Antibody Fv variants against a carboxymuconolactone decarboxylase family protein

The binder covers a mostly helical surface of a carboxymuconolactone decarboxylase family protein from Roseovarius indicus, where exposed hydrophobic side chains lie among acidic and basic ones. All structures and binding effects described here are computed predictions, not measurements.

Target sequence: MSEKHDAGMAVRRRVLGEAHVDRAEAAKTPLDAPFQEMITEGAWGTVWASDAISLRERSMLTLALLAATGNFEEIPMHIRATARTGASARDVAEAFQHVAV

Starting Fv: VH: QVQLQQPGAELVRPGASVKLSCKASGYTLEEAYINWFKQRPDQGLEWIGRIILEYGVAHYNQKFKDKAILTVDRSSSTAYMQLSSLTSEDSAVYYCTRTGSYEFPSFPFGYWGQGTSVTVSS VL: DVVMTQTPLSLPVSLGDQASISCRSSQTLLHFFFGNNLHWYLQKPGQSPKLLIYKVSNRLSGVPDRFSGSGSGTDFTLKISRVEAEDLGVYFCSQNLGRTPTFGGGTKLEIK

Here is the predicted structure of the unmutated complex.
Amino acid sequence: MSEKHDAGMAVRRRVLGEAHVDRAEAAKTPLDAPFQEMITEGAWGTVWASDAISLRERSMLTLALLAATGNFEEIPMHIRATARTGASARDVAEAFQHVAV
Amino acid sequence: QVQLQQPGAELVRPGASVKLSCKASGYTLEEAYINWFKQRPDQGLEWIGRIILEYGVAHYNQKFKDKAILTVDRSSSTAYMQLSSLTSEDSAVYYCTRTGSYEFPSFPFGYWGQGTSVTVSS
Amino acid sequence: DVVMTQTPLSLPVSLGDQASISCRSSQTLLHFFFGNNLHWYLQKPGQSPKLLIYKVSNRLSGVPDRFSGSGSGTDFTLKISRVEAEDLGVYFCSQNLGRTPTFGGGTKLEIK
Repeated sequence: MSEKHDAGMAVRRRVLGEAHVDRAEAAKTPLDAPFQEMITEGAWGTVWASDAISLRERSMLTLALLAATGNFEEIPMHIRATARTGASARDVAEAFQHVAV
Repeated sequence: QVQLQQPGAELVRPGASVKLSCKASGYTLEEAYINWFKQRPDQGLEWIGRIILEYGVAHYNQKFKDKAILTVDRSSSTAYMQLSSLTSEDSAVYYCTRTGSYEFPSFPFGYWGQGTSVTVSS
Repeated sequence: DVVMTQTPLSLPVSLGDQASISCRSSQTLLHFFFGNNLHWYLQKPGQSPKLLIYKVSNRLSGVPDRFSGSGSGTDFTLKISRVEAEDLGVYFCSQNLGRTPTFGGGTKLEIK
């Protein structure tokens, strides 16, 4: 397994939670596998694994982007993730205020 | 192993509503997107929207936001699409699809239901 | 929305011929991280679409190597080197970058 895969899996579990990742991996089909690997290495192992900004800041940015693009279906997962990333209720409210302006 | 079961046909009157079902079985009942498509005979596939079974939250194509309502019943692993105020333009085959992890929705569509043929007839 | 334009709309062939189907997108499909997000599907009469090729050139397991995809950016091609009866049907190109997925209008591959 690649270094990006391992780093990606580690941060994916830290952000989304072990139980979520375990269910997702158990539900992964052979057709899903190459696409999940792209996400694990790219989104998680390249973007989220970077320490240039904190996981808290990444949660705030993600929630704002999901709201601004109308991807409301993904917001509940990322709200739950704030318990692990450290984004407070105030942080989330501030992020959404930026979407409104 | 992933299977999506749709009823074969629905015949409905103009102005009525219809609720189409998509029953998922196999791997990934709660950890996936269910997408819906419309296909008319001489036209390509149009994306209607998608829903995450775990959360029941939907994202709609703007074109269909006043036509379709997507819901889920987690206990039966069934997604639904209600089409309202039916006209002849709604006569089409409607497909559901399943894509993998709902962390990112950019998977190609690998698992398709058989499609439900909706006929709107006066 | 990204408009996908396929040519030709109908492609009559004899068995054993080479077939070539073009797909053009109204904007680039190249993602700086995920690559070109162009996929090909085959729909046989009375069936739902089936994924053949993903990300331009990657064949799914079980898809014969007589199928090949190429292209980048906005211009893409599916080639079938020797058409067999099982290849007949309607071919669609598609993009899905996580917003509104769109499909081409289809190319019907049929016997002369």

Numbering runs sequentially along each chain and follows no antibody scheme. Binder residues are marked VH or VL, and unmarked residues belong to the target.

The first variant combines VH E31Y in CDR-H1 with VH E103F in CDR-H3. VH E31 forms a salt bridge with target R23 and rests against A24 and A27. VH E103 pairs with R12, hydrogen-bonds to H20 and W44, and touches L16 and M77. One would expect this variant to bind far more weakly than the start. It has no reliable pose, but losing two charge pairs is a plausible cause.

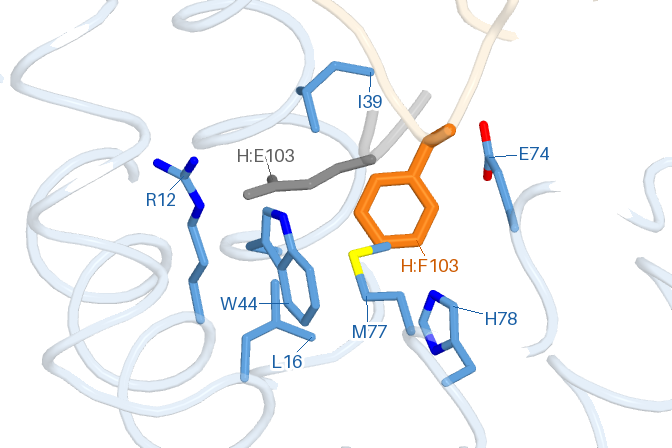
VH E103F near target R12, W44 and M77, with the old side chain gray, the new one orange and target residues blue. In every panel, a dashed line is a polar contact in that particular model; only those that persist from model to model count as bonds in the text.

VH Y33E in CDR-H1 comes with VH Y111W in CDR-H3. VH Y33 hydrogen-bonds to target E74, while VH Y111 hydrogen-bonds to T29 and lies against L31. With these mutations, the binder is predicted to bind less readily. Its placement is uncertain, though a glutamate beside E74 may be repelled.

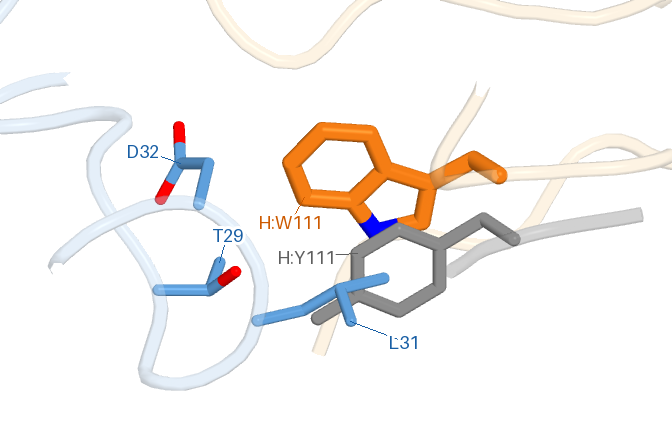
VH Y111W beside target T29, L31 and D32.

VH E103M replaces the partner of target R12, H20 and W44, and VL T100D changes a CDR-L3 residue with no stable target contact. The pair likely disfavors complex formation. No dependable structure emerges, but methionine offers length without a carboxylate, so it presumably cannot sustain those polar bonds.

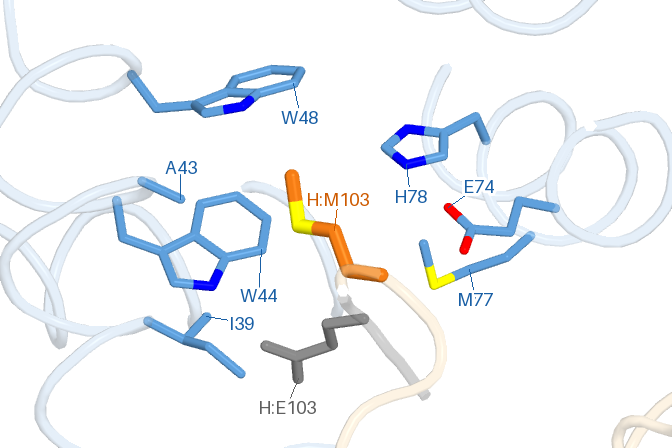
VH E103M near target I39, W44 and M77.

In the VH V57F and VH R98D variant, the original CDR-H2 valine touches target F72 and E73, and the original CDR-H3 arginine pairs with D32. The predicted grip on the target loosens sharply. The new contacts are unresolved, although reversing the charge facing D32 could turn attraction into repulsion.

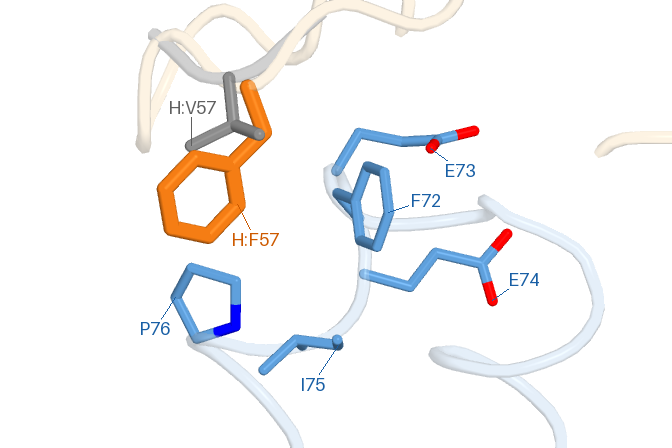
VH V57F, overlaid on the earlier pose, near target F72, E73 and P76.

VH R98S removes the same partner of target D32, while VH Y102P replaces a CDR-H3 tyrosine that hydrogen-bonds to H20 and touches M77. Once both are introduced, the computed interaction weakens greatly. With no trustworthy pose, the lost charge, the lost ring and proline's backbone constraint all remain possible causes.

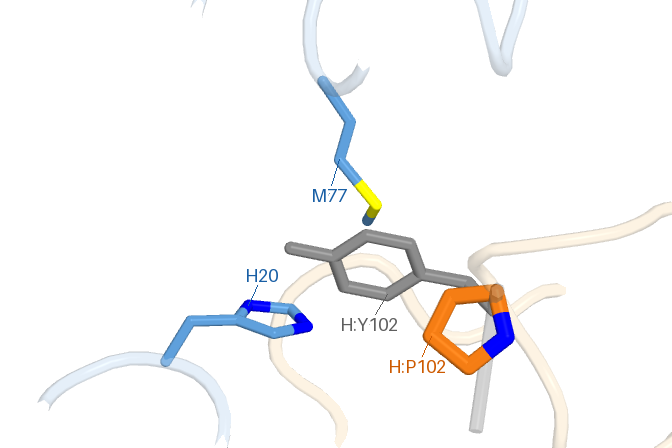
VH Y102P beside target H20 and M77.

VH E31N neutralizes the glutamate paired with target R23, and VL F33I replaces a CDR-L1 ring lying on G42. Together they likely make a tighter binder than the start, and this variant becomes the running best. VH N31 touches R23 and A24 without the salt bridge, and VL I33 still covers G42. Elsewhere, VH E103 loses packing against R12, as does VH F104 against W44. These contacts do not explain the gain.

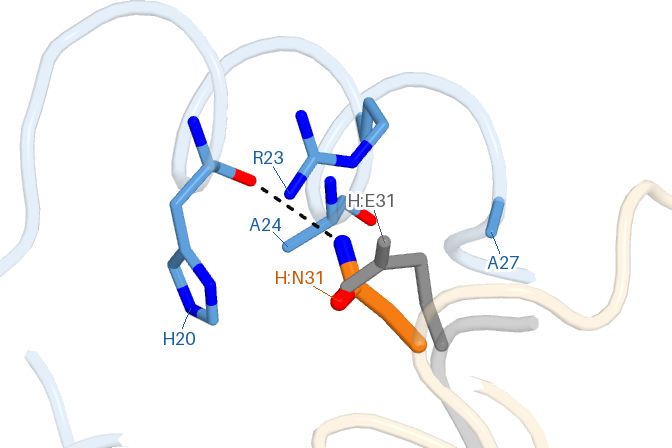
VH E31N near target R23, A24 and A27.

VH E103F now appears alone, replacing the glutamate bonded to target R12, H20 and W44. One would expect it to bind far more weakly than the running best. The pose is uncertain, but here the loss belongs to one mutation, which suggests that a bulky nonpolar ring cannot substitute for this polar network.

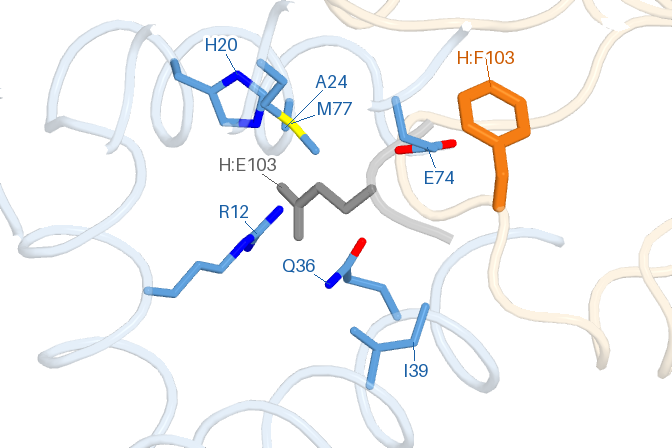
VH E103F, overlaid on the earlier pose, near target R12, H20 and M77.

VH G100K puts a long basic side chain where a CDR-H3 glycine only grazes target D32. So modified, the binder is predicted to bind much less readily. The lysine does form a salt bridge with D32, and nearby rings gain packing, but VH E54 loses its salt bridge to R23, VH Y55 leaves M77 and VL F34 leaves M38. Making room for lysine may distort the loop or shift the binder.

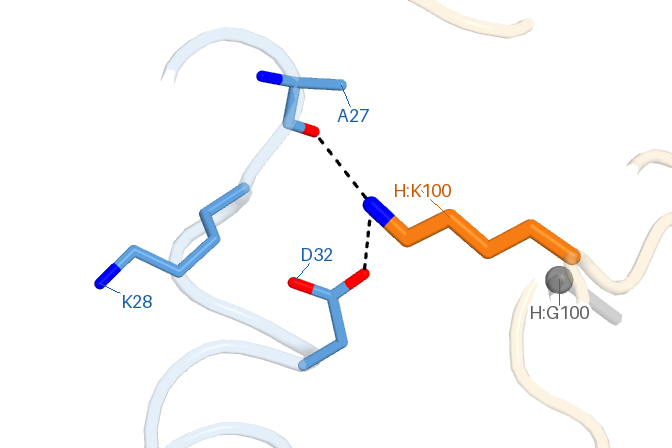
VH G100K near target A27, K28 and D32, with the old binder overlaid on the new pose.

VH Y55F and VH Y111V replace two tyrosines. VH Y55, in CDR-H2, lies against target P76, M77 and R80 and hydrogen-bonds to R80, while VH Y111 holds T29 and L31. The combination likely disfavors complex formation. VH F55 keeps the packing, VH V111 merely brushes L31, and both hydrogen bonds vanish. Extra packing elsewhere apparently does not compensate.

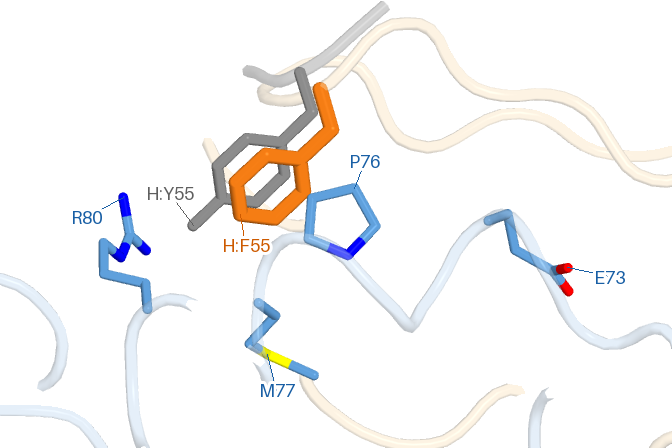
VH Y55F beside target P76, M77 and R80.

VH Y55F returns with VL R99Q, which replaces a CDR-L3 arginine that touches target T69 and hydrogen-bonds to N71. The modelled grip loosens greatly. No pose is convincing, but losing the hydroxyl at R80, the arginine's reach and charge, or both could account for it.

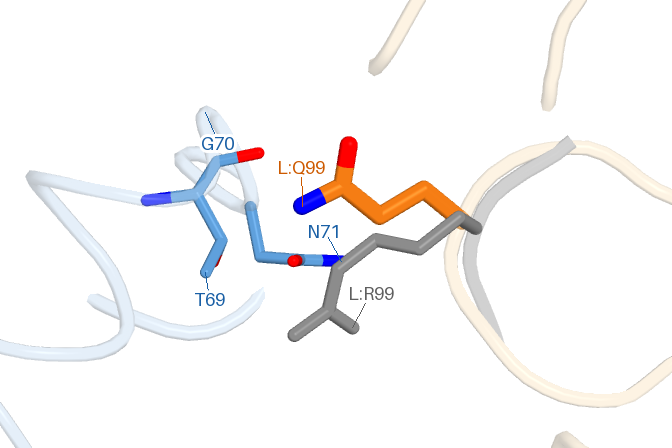
VL R99Q, overlaid on the earlier pose, near target T69, G70 and N71.

VH E103W and VH P108W both fall in CDR-H3, at the glutamate paired with target R12 and a proline resting on F35. Once they are introduced, the predicted interaction weakens severely. The geometry is unresolved. Removing the carboxylate is again a likely cost, and two indole rings may also crowd the loop.

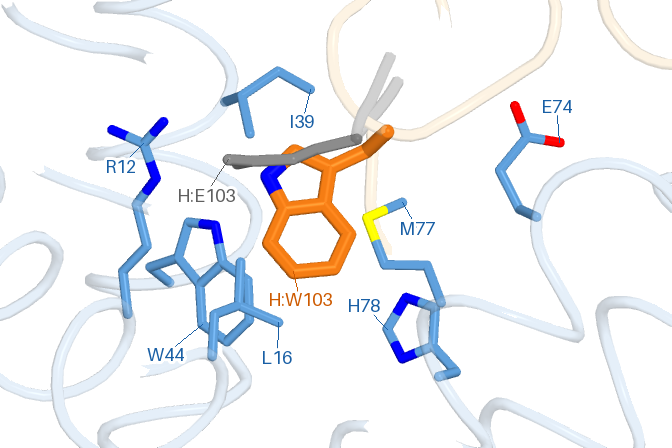
VH E103W near target R12, L16 and W44.

VH P108N and VL R99N put asparagines in place of the proline on target F35 and the arginine at T69 and N71. They likely make a far looser binder than the running best. The new contacts cannot be assigned, but a short amide would plausibly suit F35 poorly and fall short of N71.

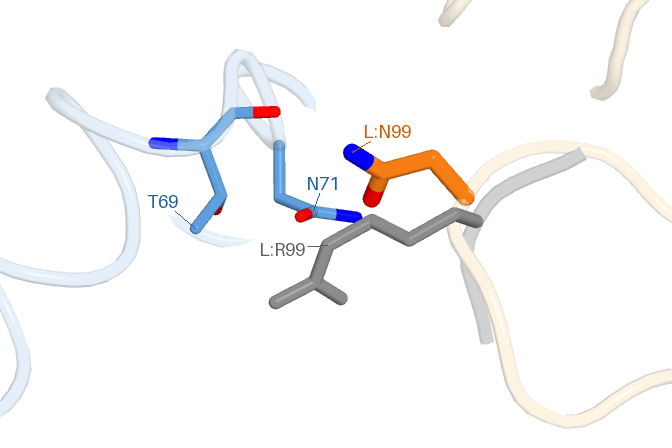
VL R99N, overlaid on the earlier pose, near target T69 and N71.

VH Y111W, at the tyrosine holding target T29 and L31, is now paired with VL K55R, at a CDR-L2 lysine touching M38. One would expect weaker binding than with the running best. Both new residues keep their packing partners, and VH F104 regains W44, but the hydrogen bond to T29 disappears. That suggests the tyrosine hydroxyl matters, though the VL mutation may contribute.

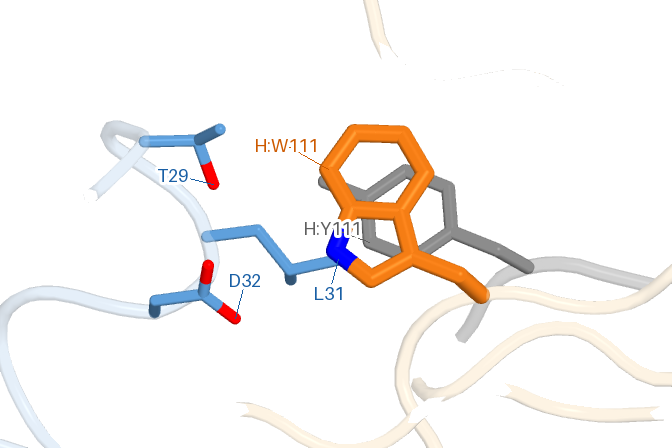
VH Y111W near target T29, L31 and D32.

VH A32R changes a CDR-H1 alanine with no persistent target contact, and VH P108Y replaces the proline on target F35. Carrying both, the binder is predicted to bind more readily and becomes the running best. VH Y108 lies against F35 and M38 and hydrogen-bonds to the backbone of L31 and F35, while VH R32 only skims A27 and D32. Other contacts shift: VH T99 reaches F35 and VL I33 reaches T46, while VH E54 loses its salt bridge to R23. The tyrosine's combination of ring and hydroxyl may explain the gain, but neither mutation is tested alone.

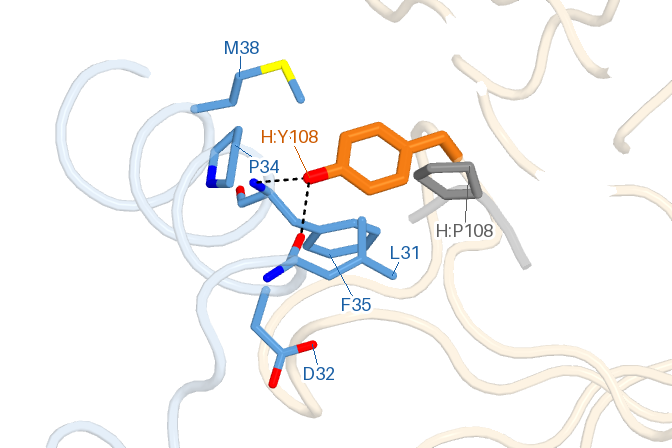
VH P108Y beside target L31, F35 and M38.

VH Y33G removes a ring now lying on target E73, and VL F34L replaces a CDR-L1 ring covering G42. The pair likely disfavors complex formation strongly. There is no reliable pose to inspect, but lost aromatic surface and a more flexible CDR-H1 are reasonable suspects.

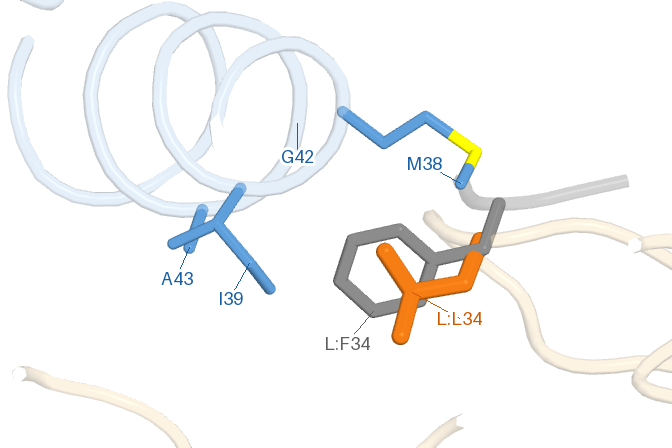
VL F34L near target M38, I39 and G42.

VH S106G trims a CDR-H3 serine that makes only glancing contact with target F35. The predicted grip tightens, and the mutation is kept. Glycine touches F35 just as lightly, so contacts offer no explanation. Its backbone freedom may let the loop settle more comfortably.

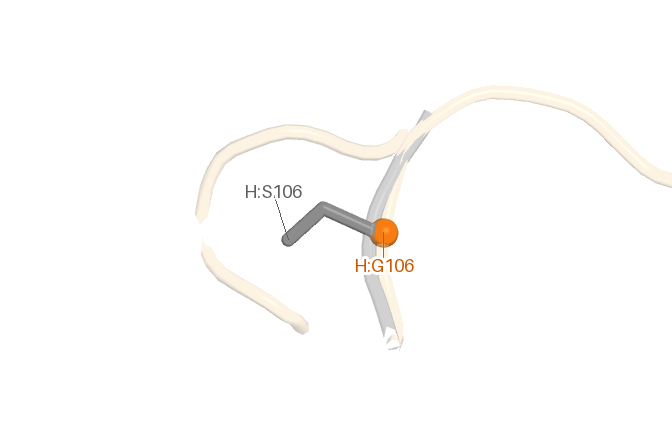
VH S106G, with no target residue close enough to be drawn.

The best design overall carries VH E31N, VH A32R, VH S106G, VH P108Y and VL F33I. It is predicted to bind far better than the start, with a confidently modelled interface.

Final Fv: VH: QVQLQQPGAELVRPGASVKLSCKASGYTLENRYINWFKQRPDQGLEWIGRIILEYGVAHYNQKFKDKAILTVDRSSSTAYMQLSSLTSEDSAVYYCTRTGSYEFPGFYFGYWGQGTSVTVSS VL: DVVMTQTPLSLPVSLGDQASISCRSSQTLLHFIFGNNLHWYLQKPGQSPKLLIYKVSNRLSGVPDRFSGSGSGTDFTLKISRVEAEDLGVYFCSQNLGRTPTFGGGTKLEIK

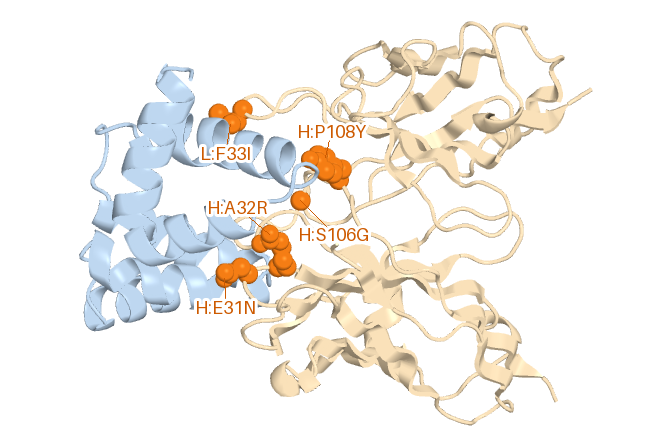
The final complex, with the target pale blue, the binder pale orange and side chains that differ from the start shown as orange spheres.

Against this target, the predictions favor a CDR-H3 that combines specific polar bonds with aromatic packing. The clearest preference is for glutamate at VH 103, which in the final model pairs with target R12 and hydrogen-bonds to H20, Q36 and W44. Aromatic VH F104, VH F107 and VH Y108 cover the hydrophobic patch of F35, M38 and I39. Single mutations favor glycine over lysine at VH 100 and over serine at VH 106.

Around that loop, the favored design meets target acids with arginines: VH R32 and VH R98 at D32, VH R50 at E73, and VL R99 at E74. Tyrosines at VH 55 and VH 111 hydrogen-bond to R80 and T29, respectively. These preferences rest on modelled contacts and paired mutations, so they are less certain. The predictions argue against hydrophobic replacements at VH 103, against giving up those tyrosines or the arginines at VH 98 and VL 99, and against assuming that an added salt bridge will help.